The starting design is a 77-residue helical minibinder that lies against an AraC family transcriptional regulator from Methylobacterium nodulans. Every structure and binding outcome described here is computed rather than measured.

Target sequence: MTDEVHQRLRATMTEKPLGKQQVAQMMGMHRRTLSRRLKSEGTSFTQVADETRLSIAKQLLADTTLSLAQISAALEFSDPAAFTHAFQRWTGTTPSAWRKEHRRH

Starting binder: HRRRKYKRRIVKKIRKGFRYLIAAALAGLDTDELIKDFIKRIVKIQKKFKALAGKGKEEEEEELAEALEEEEEEEEQ

This is the structural model for those sequences.
């Protein structure tokens, strides 16, 4: 079951910017249906996307030597300052300080 | 120039993986292990690139390209 979902998601992924409409299409549902389901679960597309960005950012900072600019670009921030500001809002610290404290080598 | 091409390719790979993981989370899948596996792949690519640092530029680029293709093939299966 999980493997089939993974294959379908990979087959439908594009290099276009990821938005609510594109995600709804990938899941085979209308945009309004996706919004309604997320609201009933107490969340939103933006909240899920931000939580995913944060989780990936933390692990990239700790486990890789990627620059802040590379991480920012990969997670679709408009610029590195936007990434830094969001990261500070989410964690209370800067990405650089986080990396210094959590770098595994 | 050429080094920036490889760095842009790894950024694109991370972006593709990030978009996949958002979609998986919105579909209700448990993404904790998916994210861990994704990060391990990125670390693997970086380790291969670092191990090649002492080789000629041509060999380094060729081996990095092979590593990126290997990761893409694994994702398509």
């Amino acid at each position: 079951m999980t493997d089939e979902v993974h294959q379908r998601l990979r087959a439908t992924m594009t290099e276009k910017p990821l938005g609510k409409q594109q995600v709804a299409q990938m899941m085979g549902m209308h945009r309004r249906t996706l919004s309604r389901r997320l609201k009933s679960e107490g969340t939103s597309f933006t909240q899920v996307a931000d939580e995913t960005r944060l989780s990936i950012a933390k692990q990239l900072l700790a486990d890789t030597t990627l620059s802040l600019a590379q991480i920012s670009a990969a997670l679709e921030f408009s610029d590195p300052a936007a990434f830094t500001h969001a990261f500070q809002r989410w964690t209370g610290t800067t990405p650089s300080a986080w990396r210094k404290e959590h770098r595994r080598h | 120039h050429r080094r920036r091409k490889y760095k842009r390719r790894i950024v694109k790979k991370i972006r593709k993986g990030f978009r996949y993981l958002i979609a998986a989370a919105l579909a209700g899948l448990d993404t904790d292990e998916l994210i861990k596996d994704f990060i391990k792949r990125i670390v693997k690519i970086q380790k291969k690139f670092k191990a090649l640092a002492g080789k000629g530029k041509e060999e380094e680029e060729e081996e990095l390209a092979e590593a990126l293709e290997e990761e893409e093939e694994e994702e398509e299966q």

The binder's first helix supplies most of the interface. Its F18 sits among target T52, R53, I56, L75 and E76, while its R15 and R19 hydrogen-bond to the target backbone. To one side, binder V11 and I14 cover target A74; to the other, binder L26 meets a nonpolar patch around target F45. The second helix adds I35, I39, V43 and Q46, which follow the target from I56 to T65.

Each trial makes substitutions in the parent sequence, meaning the best binder so far, and is compared with it.

Carrying K7E+I14V+I22T, the binder in trial 1's sense of a variant would differ at three positions, and all trials take that three-substitution form.

Carrying I14Y+F18R+Q77D, the binder in trial 1 is predicted to bind far worse than the parent sequence. No reliable pose emerges, so the new contacts are unknown. Plausibly, arginine suits the largely nonpolar seat of F18 poorly, especially beside target R53, and tyrosine crowds the place where I14 meets target L60 and A74.

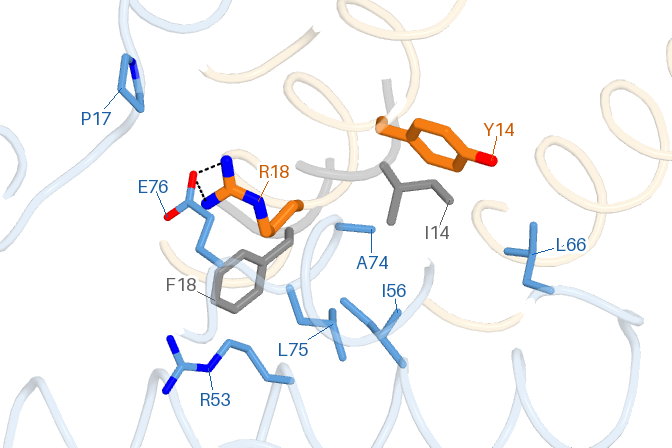
F18R and I14Y near target R53, I56 and A74, with old side chains gray, new ones orange and target residues blue. The close-ups each come from a single predicted structure, whose polar contacts are dashed; the text goes by what most predictions agree on, which may be fewer bonds.

In trial 2, predicted affinity following K7E+I14V+I22T increases. V14 keeps target A74 but releases L60, and T22 keeps target L18 and A49 but releases T52. Position 7 only grazes target Q70, before and after. Smaller side chains may let the helix settle more comfortably, although the contacts alone do not explain the gain. This variant becomes the parent sequence.

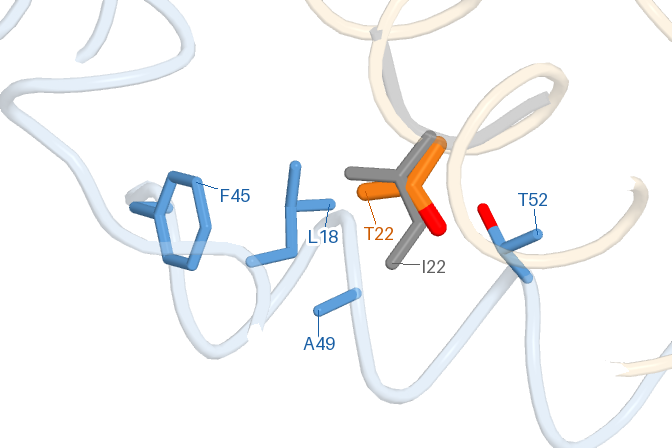
I22T beside target L18, F45, A49 and T52.

The thing to know about Y20Q+A23L+E73A, trial 3, is that it strengthens the modelled interaction. L23 reaches target V23 as well as L9, whereas Q20 gives up the tyrosine's hydrogen bond to target H6 and its packing against L9 and M13. Position 73 has no lasting contact either way. Added nonpolar contact may offset the losses, but no single substitution can be credited. All three pass into the parent sequence.

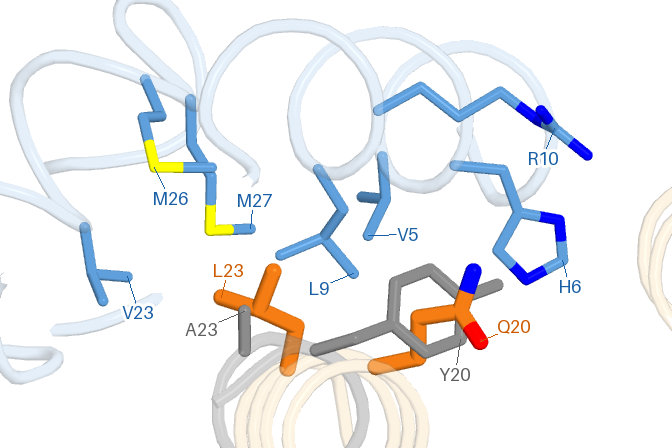
A23L and Y20Q with target H6, L9 and V23.

The K12A+E63A+E66A variant of trial 4, modelled with the target, is seemingly no different as a binder. None of these positions holds the target before or after, which suggests that their charges are dispensable. Like any variant that merely ties, it is not carried forward.

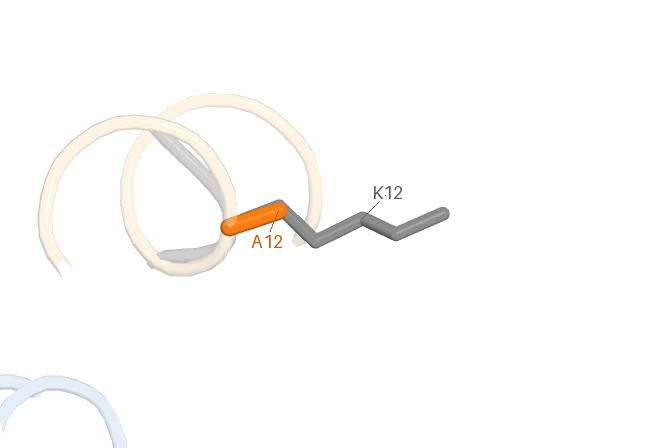
K12A, with the old binder laid onto the new pose and no target residue near enough to draw.

For K12A+K16R+L21F in trial 5, the computed verdict is unchanged binding. Binder positions 12 and 16 form no persistent contact. L21 rests against target I56, while the larger phenylalanine only brushes it and T52, so the ring appears to find no pocket to fill.

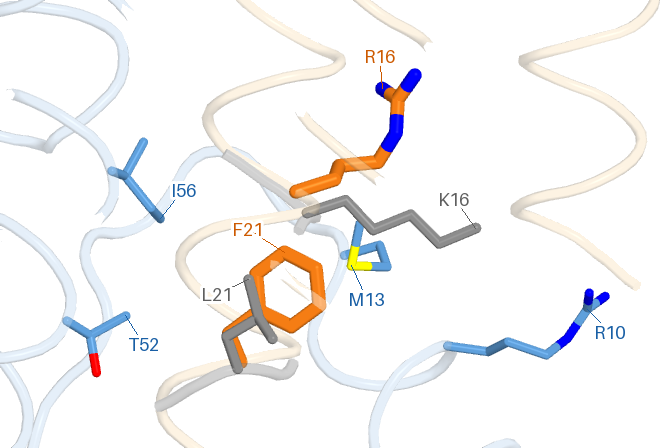
K16R and L21F with target R10, M13, T52 and I56.

Modelling suggests that F18W+L26I+E76S, trial 6, hinders recognition of the target. W18 gains hydrogen bonds to target E76 and the A74 backbone but loses packing against T52 and I56. I26 keeps the leucine's partners and adds target V23, and binder position 76 stays unengaged. The likeliest reading is that the new polar bonds do not repay the loss of the phenylalanine's fit.

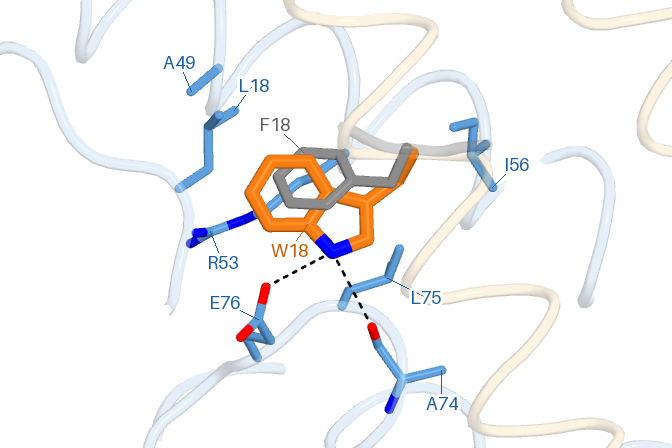
F18W among target R53, I56, A74, L75 and E76.

Carrying F18Y+R19L+A25H, the binder in trial 7 is expected to bind worse than the parent sequence. L19 cannot make the arginine's salt bridge to target E76 or its hydrogen bond to the target K16 backbone. The pose shifts, with Y18 hydrogen-bonding to target R53 and H25 to target T52. These new bonds apparently fail to make up for the old arrangement.

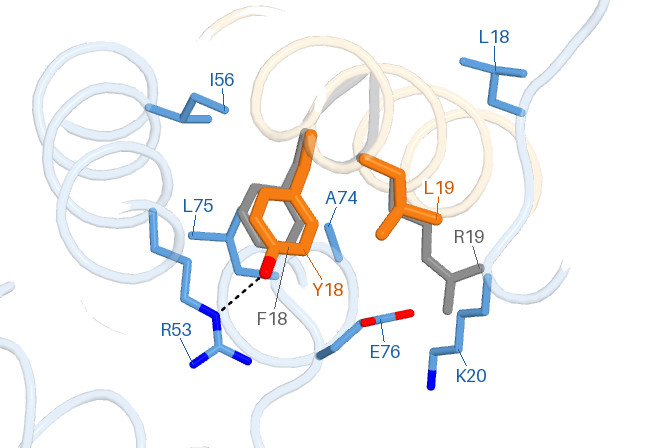
F18Y and R19L near target L18, R53 and E76, with the old binder laid onto the new pose.

In trial 8, predicted affinity following L23A+E72V+E76F is maintained. A23 still touches target L9 but no longer packs against V23, and the two third-helix positions remain out of steady contact. The leucine's extra reach therefore seems to matter little.

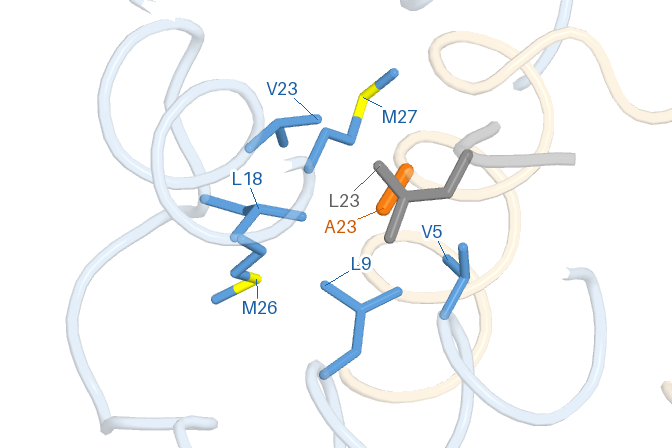
L23A facing target L9, V23 and M26.

The point about Q20Y+L23A+E76F, trial 9, is that it leaves the predicted strength of the interaction alone. Y20 recovers its hydrogen bond to target H6 and its packing against L9 and M13, while A23 makes only glancing contact and binder L21 and I35 come away from target I56. Undoing both interface substitutions of trial 3 carries no evident cost here, so that earlier gain lacks a simple explanation in the contacts.

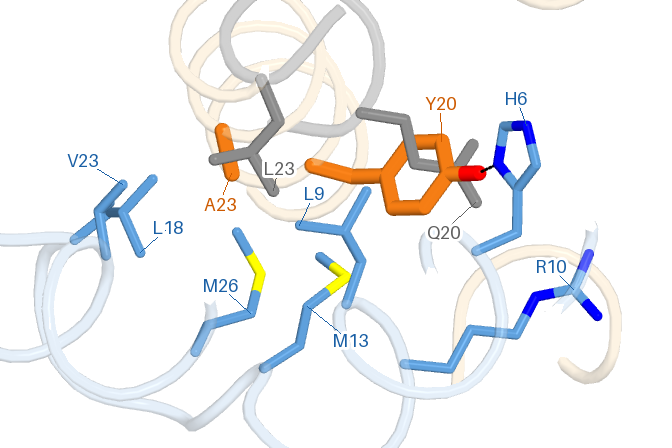
L23A and Q20Y with target H6, L9, M13 and V23.

The A25Y+L26D+A27G variant of trial 10, modelled in the complex, is seemingly a weaker binder. L26 lies against target L38, F45 and V48, of which aspartate retains only V48. The pose shifts, and Y25 leans on target E51. A carboxylate is costly to strip of water on a nonpolar patch, which probably contributes, and glycine may also loosen the helix.

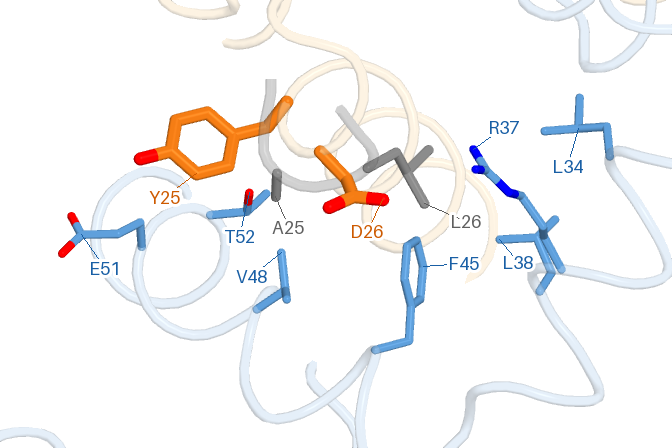
L26D and A25Y beside target L38, F45, V48 and E51.

For I39V+E72Q+E76M in trial 11, computed binding is unchanged. Valine is one carbon smaller than isoleucine yet meets the same target residues, Q59, L60 and D63, apparently preserving the fit. The other two positions have no stable partner on the target.

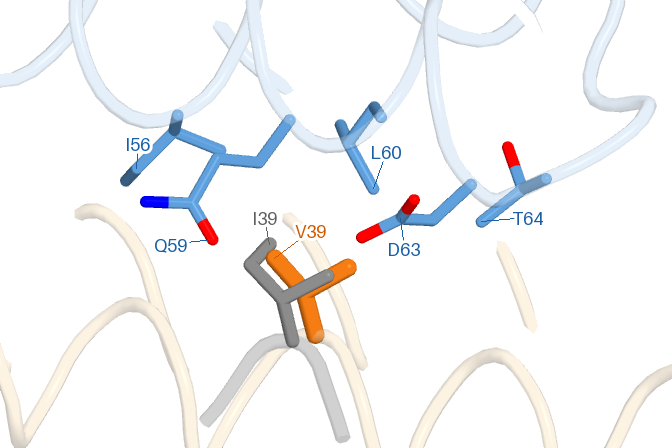
I39V against target Q59, L60 and D63.

Modelling suggests that E7R+I42R+E76M, trial 12, severely hinders recognition. The variant cannot be placed with confidence. In the parent sequence, I42 lies at the fringe of target L60 and T64, and E7 skims target Q70. A long, charged side chain at 42 might disturb the interface or the binder's own packing, but such light contacts do not establish a cause.

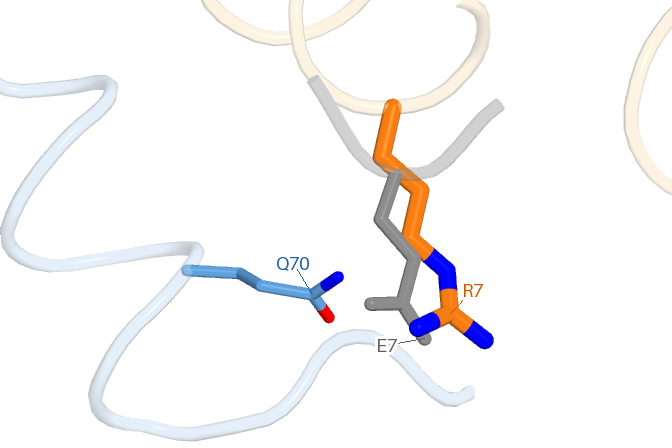
E7R near target Q70, with the variant laid onto the earlier design's pose.

Carrying E7N+Q20M+I39H, the binder in trial 13 is predicted to bind far worse. H39 hydrogen-bonds to target D63 but loses L60, and binder I35 parts from target I56. N7 and M20 both gain packing, against target Q70 and against target L9 and M13 respectively. Suspicion thus falls on the polar ring at 39, which may unseat the second helix from its nonpolar support.

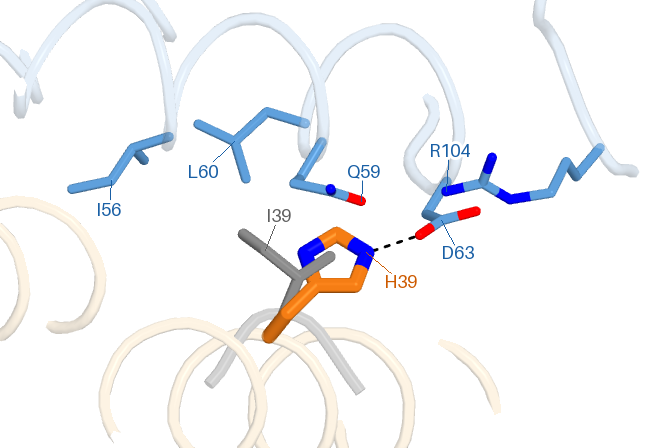
I39H among target I56, Q59, L60 and D63.

In trial 14, computed affinity following I39V+E72Q+E75A holds steady. V39 again keeps target Q59, L60 and D63, Q72 stays unengaged, and A75 merely grazes target T14 and E15. This supports the idea that a compact aliphatic side chain suffices at 39.

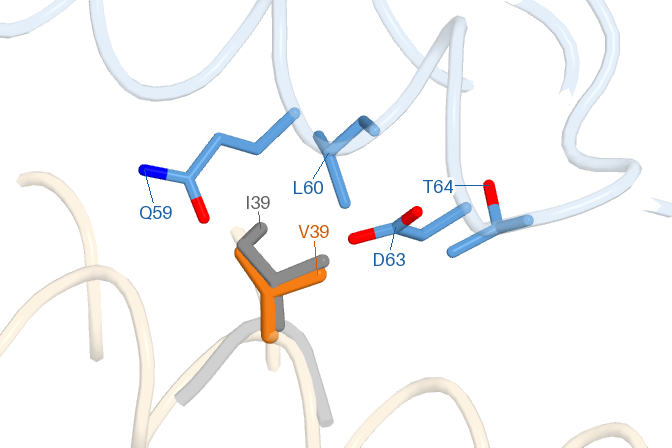
I39V with target Q59, L60 and D63, the old binder laid onto the new pose.

The thing to know about V11E+T22Y+I42W, trial 15, is that it greatly weakens the predicted interaction. No dependable pose remains. V11 ordinarily nestles against target Q70, A73 and A74, and T22 against target L18 and A49. A charge at the first site or a large ring at the second could prevent close approach, as could tryptophan at 42.

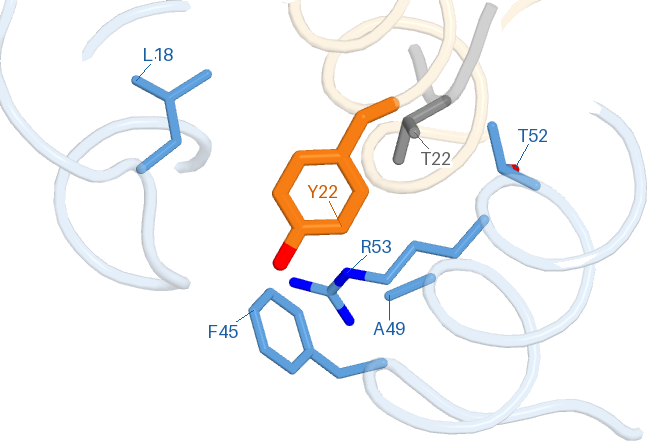
T22Y near target L18, F45, A49 and T52.

The K16R+L23A+E72V variant of trial 16, as modelled, seems to bind much like the parent sequence. A23 retains target L9, R16 just reaches target M13, and V72 finds no partner. Once more, giving up the contact with target V23 appears harmless.

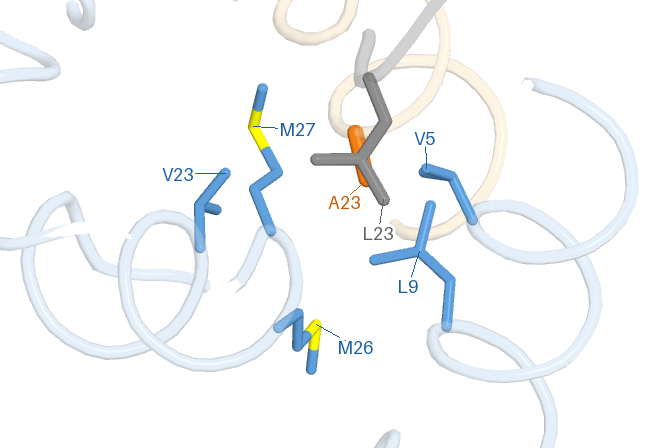
L23A beside target L9, V23 and M27.

For L26F+A27D+V43W in trial 17, the prediction is unchanged binding. F26 keeps target L38, F45 and V48 and adds V23 and M27. W43 trades target D63 for T64, T65 and H105, while D27 lightly touches target M27 and R37. There seems to be room for aromatic rings at 26 and 43, though the broader contact brings no net gain in this combination.

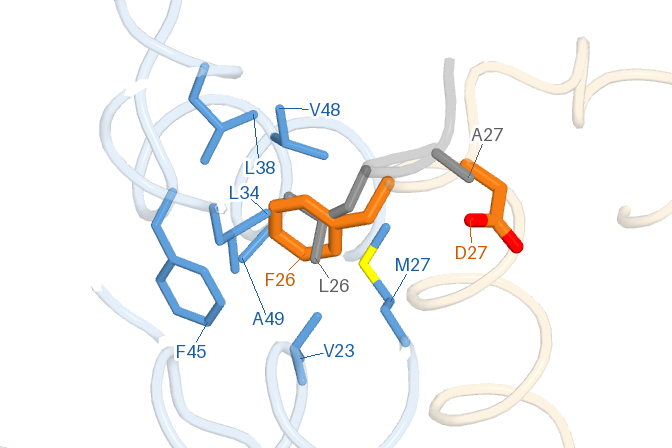
L26F and A27D with target V23, M27, L38 and F45.

Modelling suggests that F18L+A27L+E72M, trial 18, impairs recognition. Leucine at binder position 18 keeps target R53, I56, L75 and E76 but loses T52. L27 only skims the target, and M72 has no lasting contact. Nonpolar character alone therefore seems insufficient at 18, where the flat phenyl ring probably fills the site better.

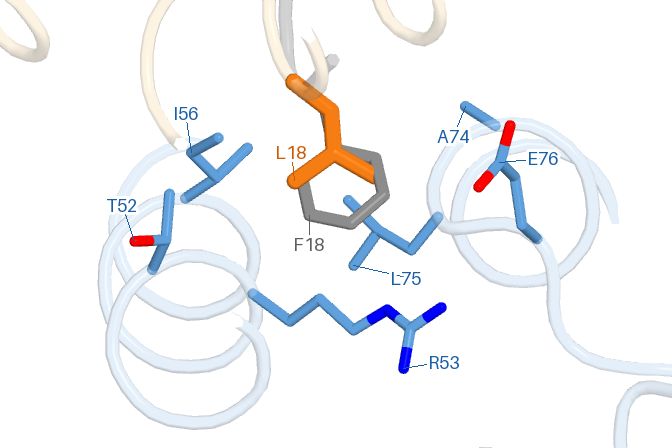
F18L among target T52, R53, I56 and L75, with the old binder laid onto the new pose.

Carrying E7Q+Q20R+L21N, the binder in trial 19 is expected to bind like the parent sequence. Q7 hydrogen-bonds to target Q70, and R20 lies against target L9. N21 lets go of target I56, but binder F38 now packs there, which may explain why a polar residue is tolerated at 21.

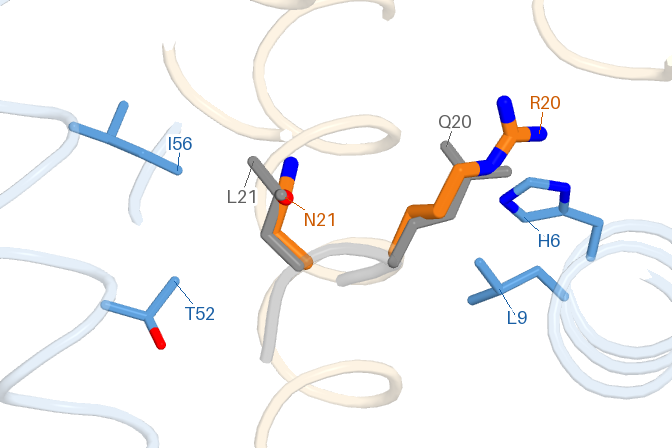
Q20R and L21N with target H6, L9, T52 and I56.

The best design overall is that of trial 3, which carries K7E+I14V+Y20Q+I22T+A23L+E73A and is predicted, with a confidently modelled interface, to bind far better than the start.

Final binder: HRRRKYERRIVKKVRKGFRQLTLAALAGLDTDELIKDFIKRIVKIQKKFKALAGKGKEEEEEELAEALEEEEAEEEQ

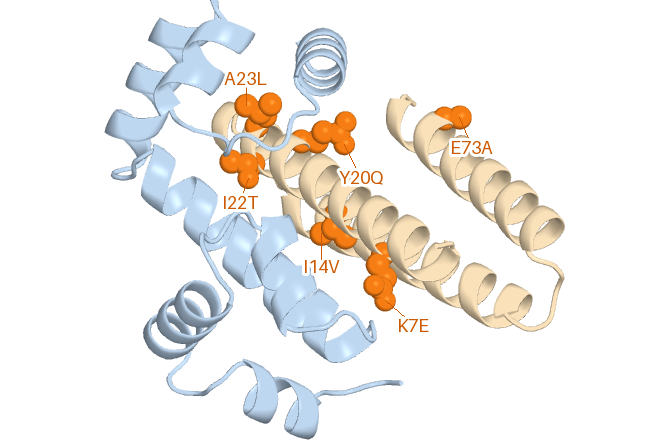
The final complex, with the target pale blue, the binder pale orange and side chains that differ from the start as orange spheres.

Against this target, the predictions favor a first helix centred on F18, seated among target T52, R53, I56, L75 and E76. Every variant that replaces it, whether with arginine, tryptophan, tyrosine or leucine, fares worse, although always alongside other substitutions. The favored design keeps R15 bonded to the target A73 backbone and R19 paired with target E76. It has small side chains at binder positions 11, 14 and 22, facing target A73, A74 and A49, and a nonpolar one at 26, where leucine or phenylalanine covers the patch around target F45. On the second helix, isoleucine or valine suits position 39, and Q46 hydrogen-bonds to target T65.

Binder positions 20, 21 and 23 and the tested sites on the third helix appear permissive. The combinations that the predictions disfavor put charge at 11, 18, 26 or 42, large rings at 14, 22 or 42, or histidine at 39, or they gain hydrogen bonds at the expense of well-fitted nonpolar packing.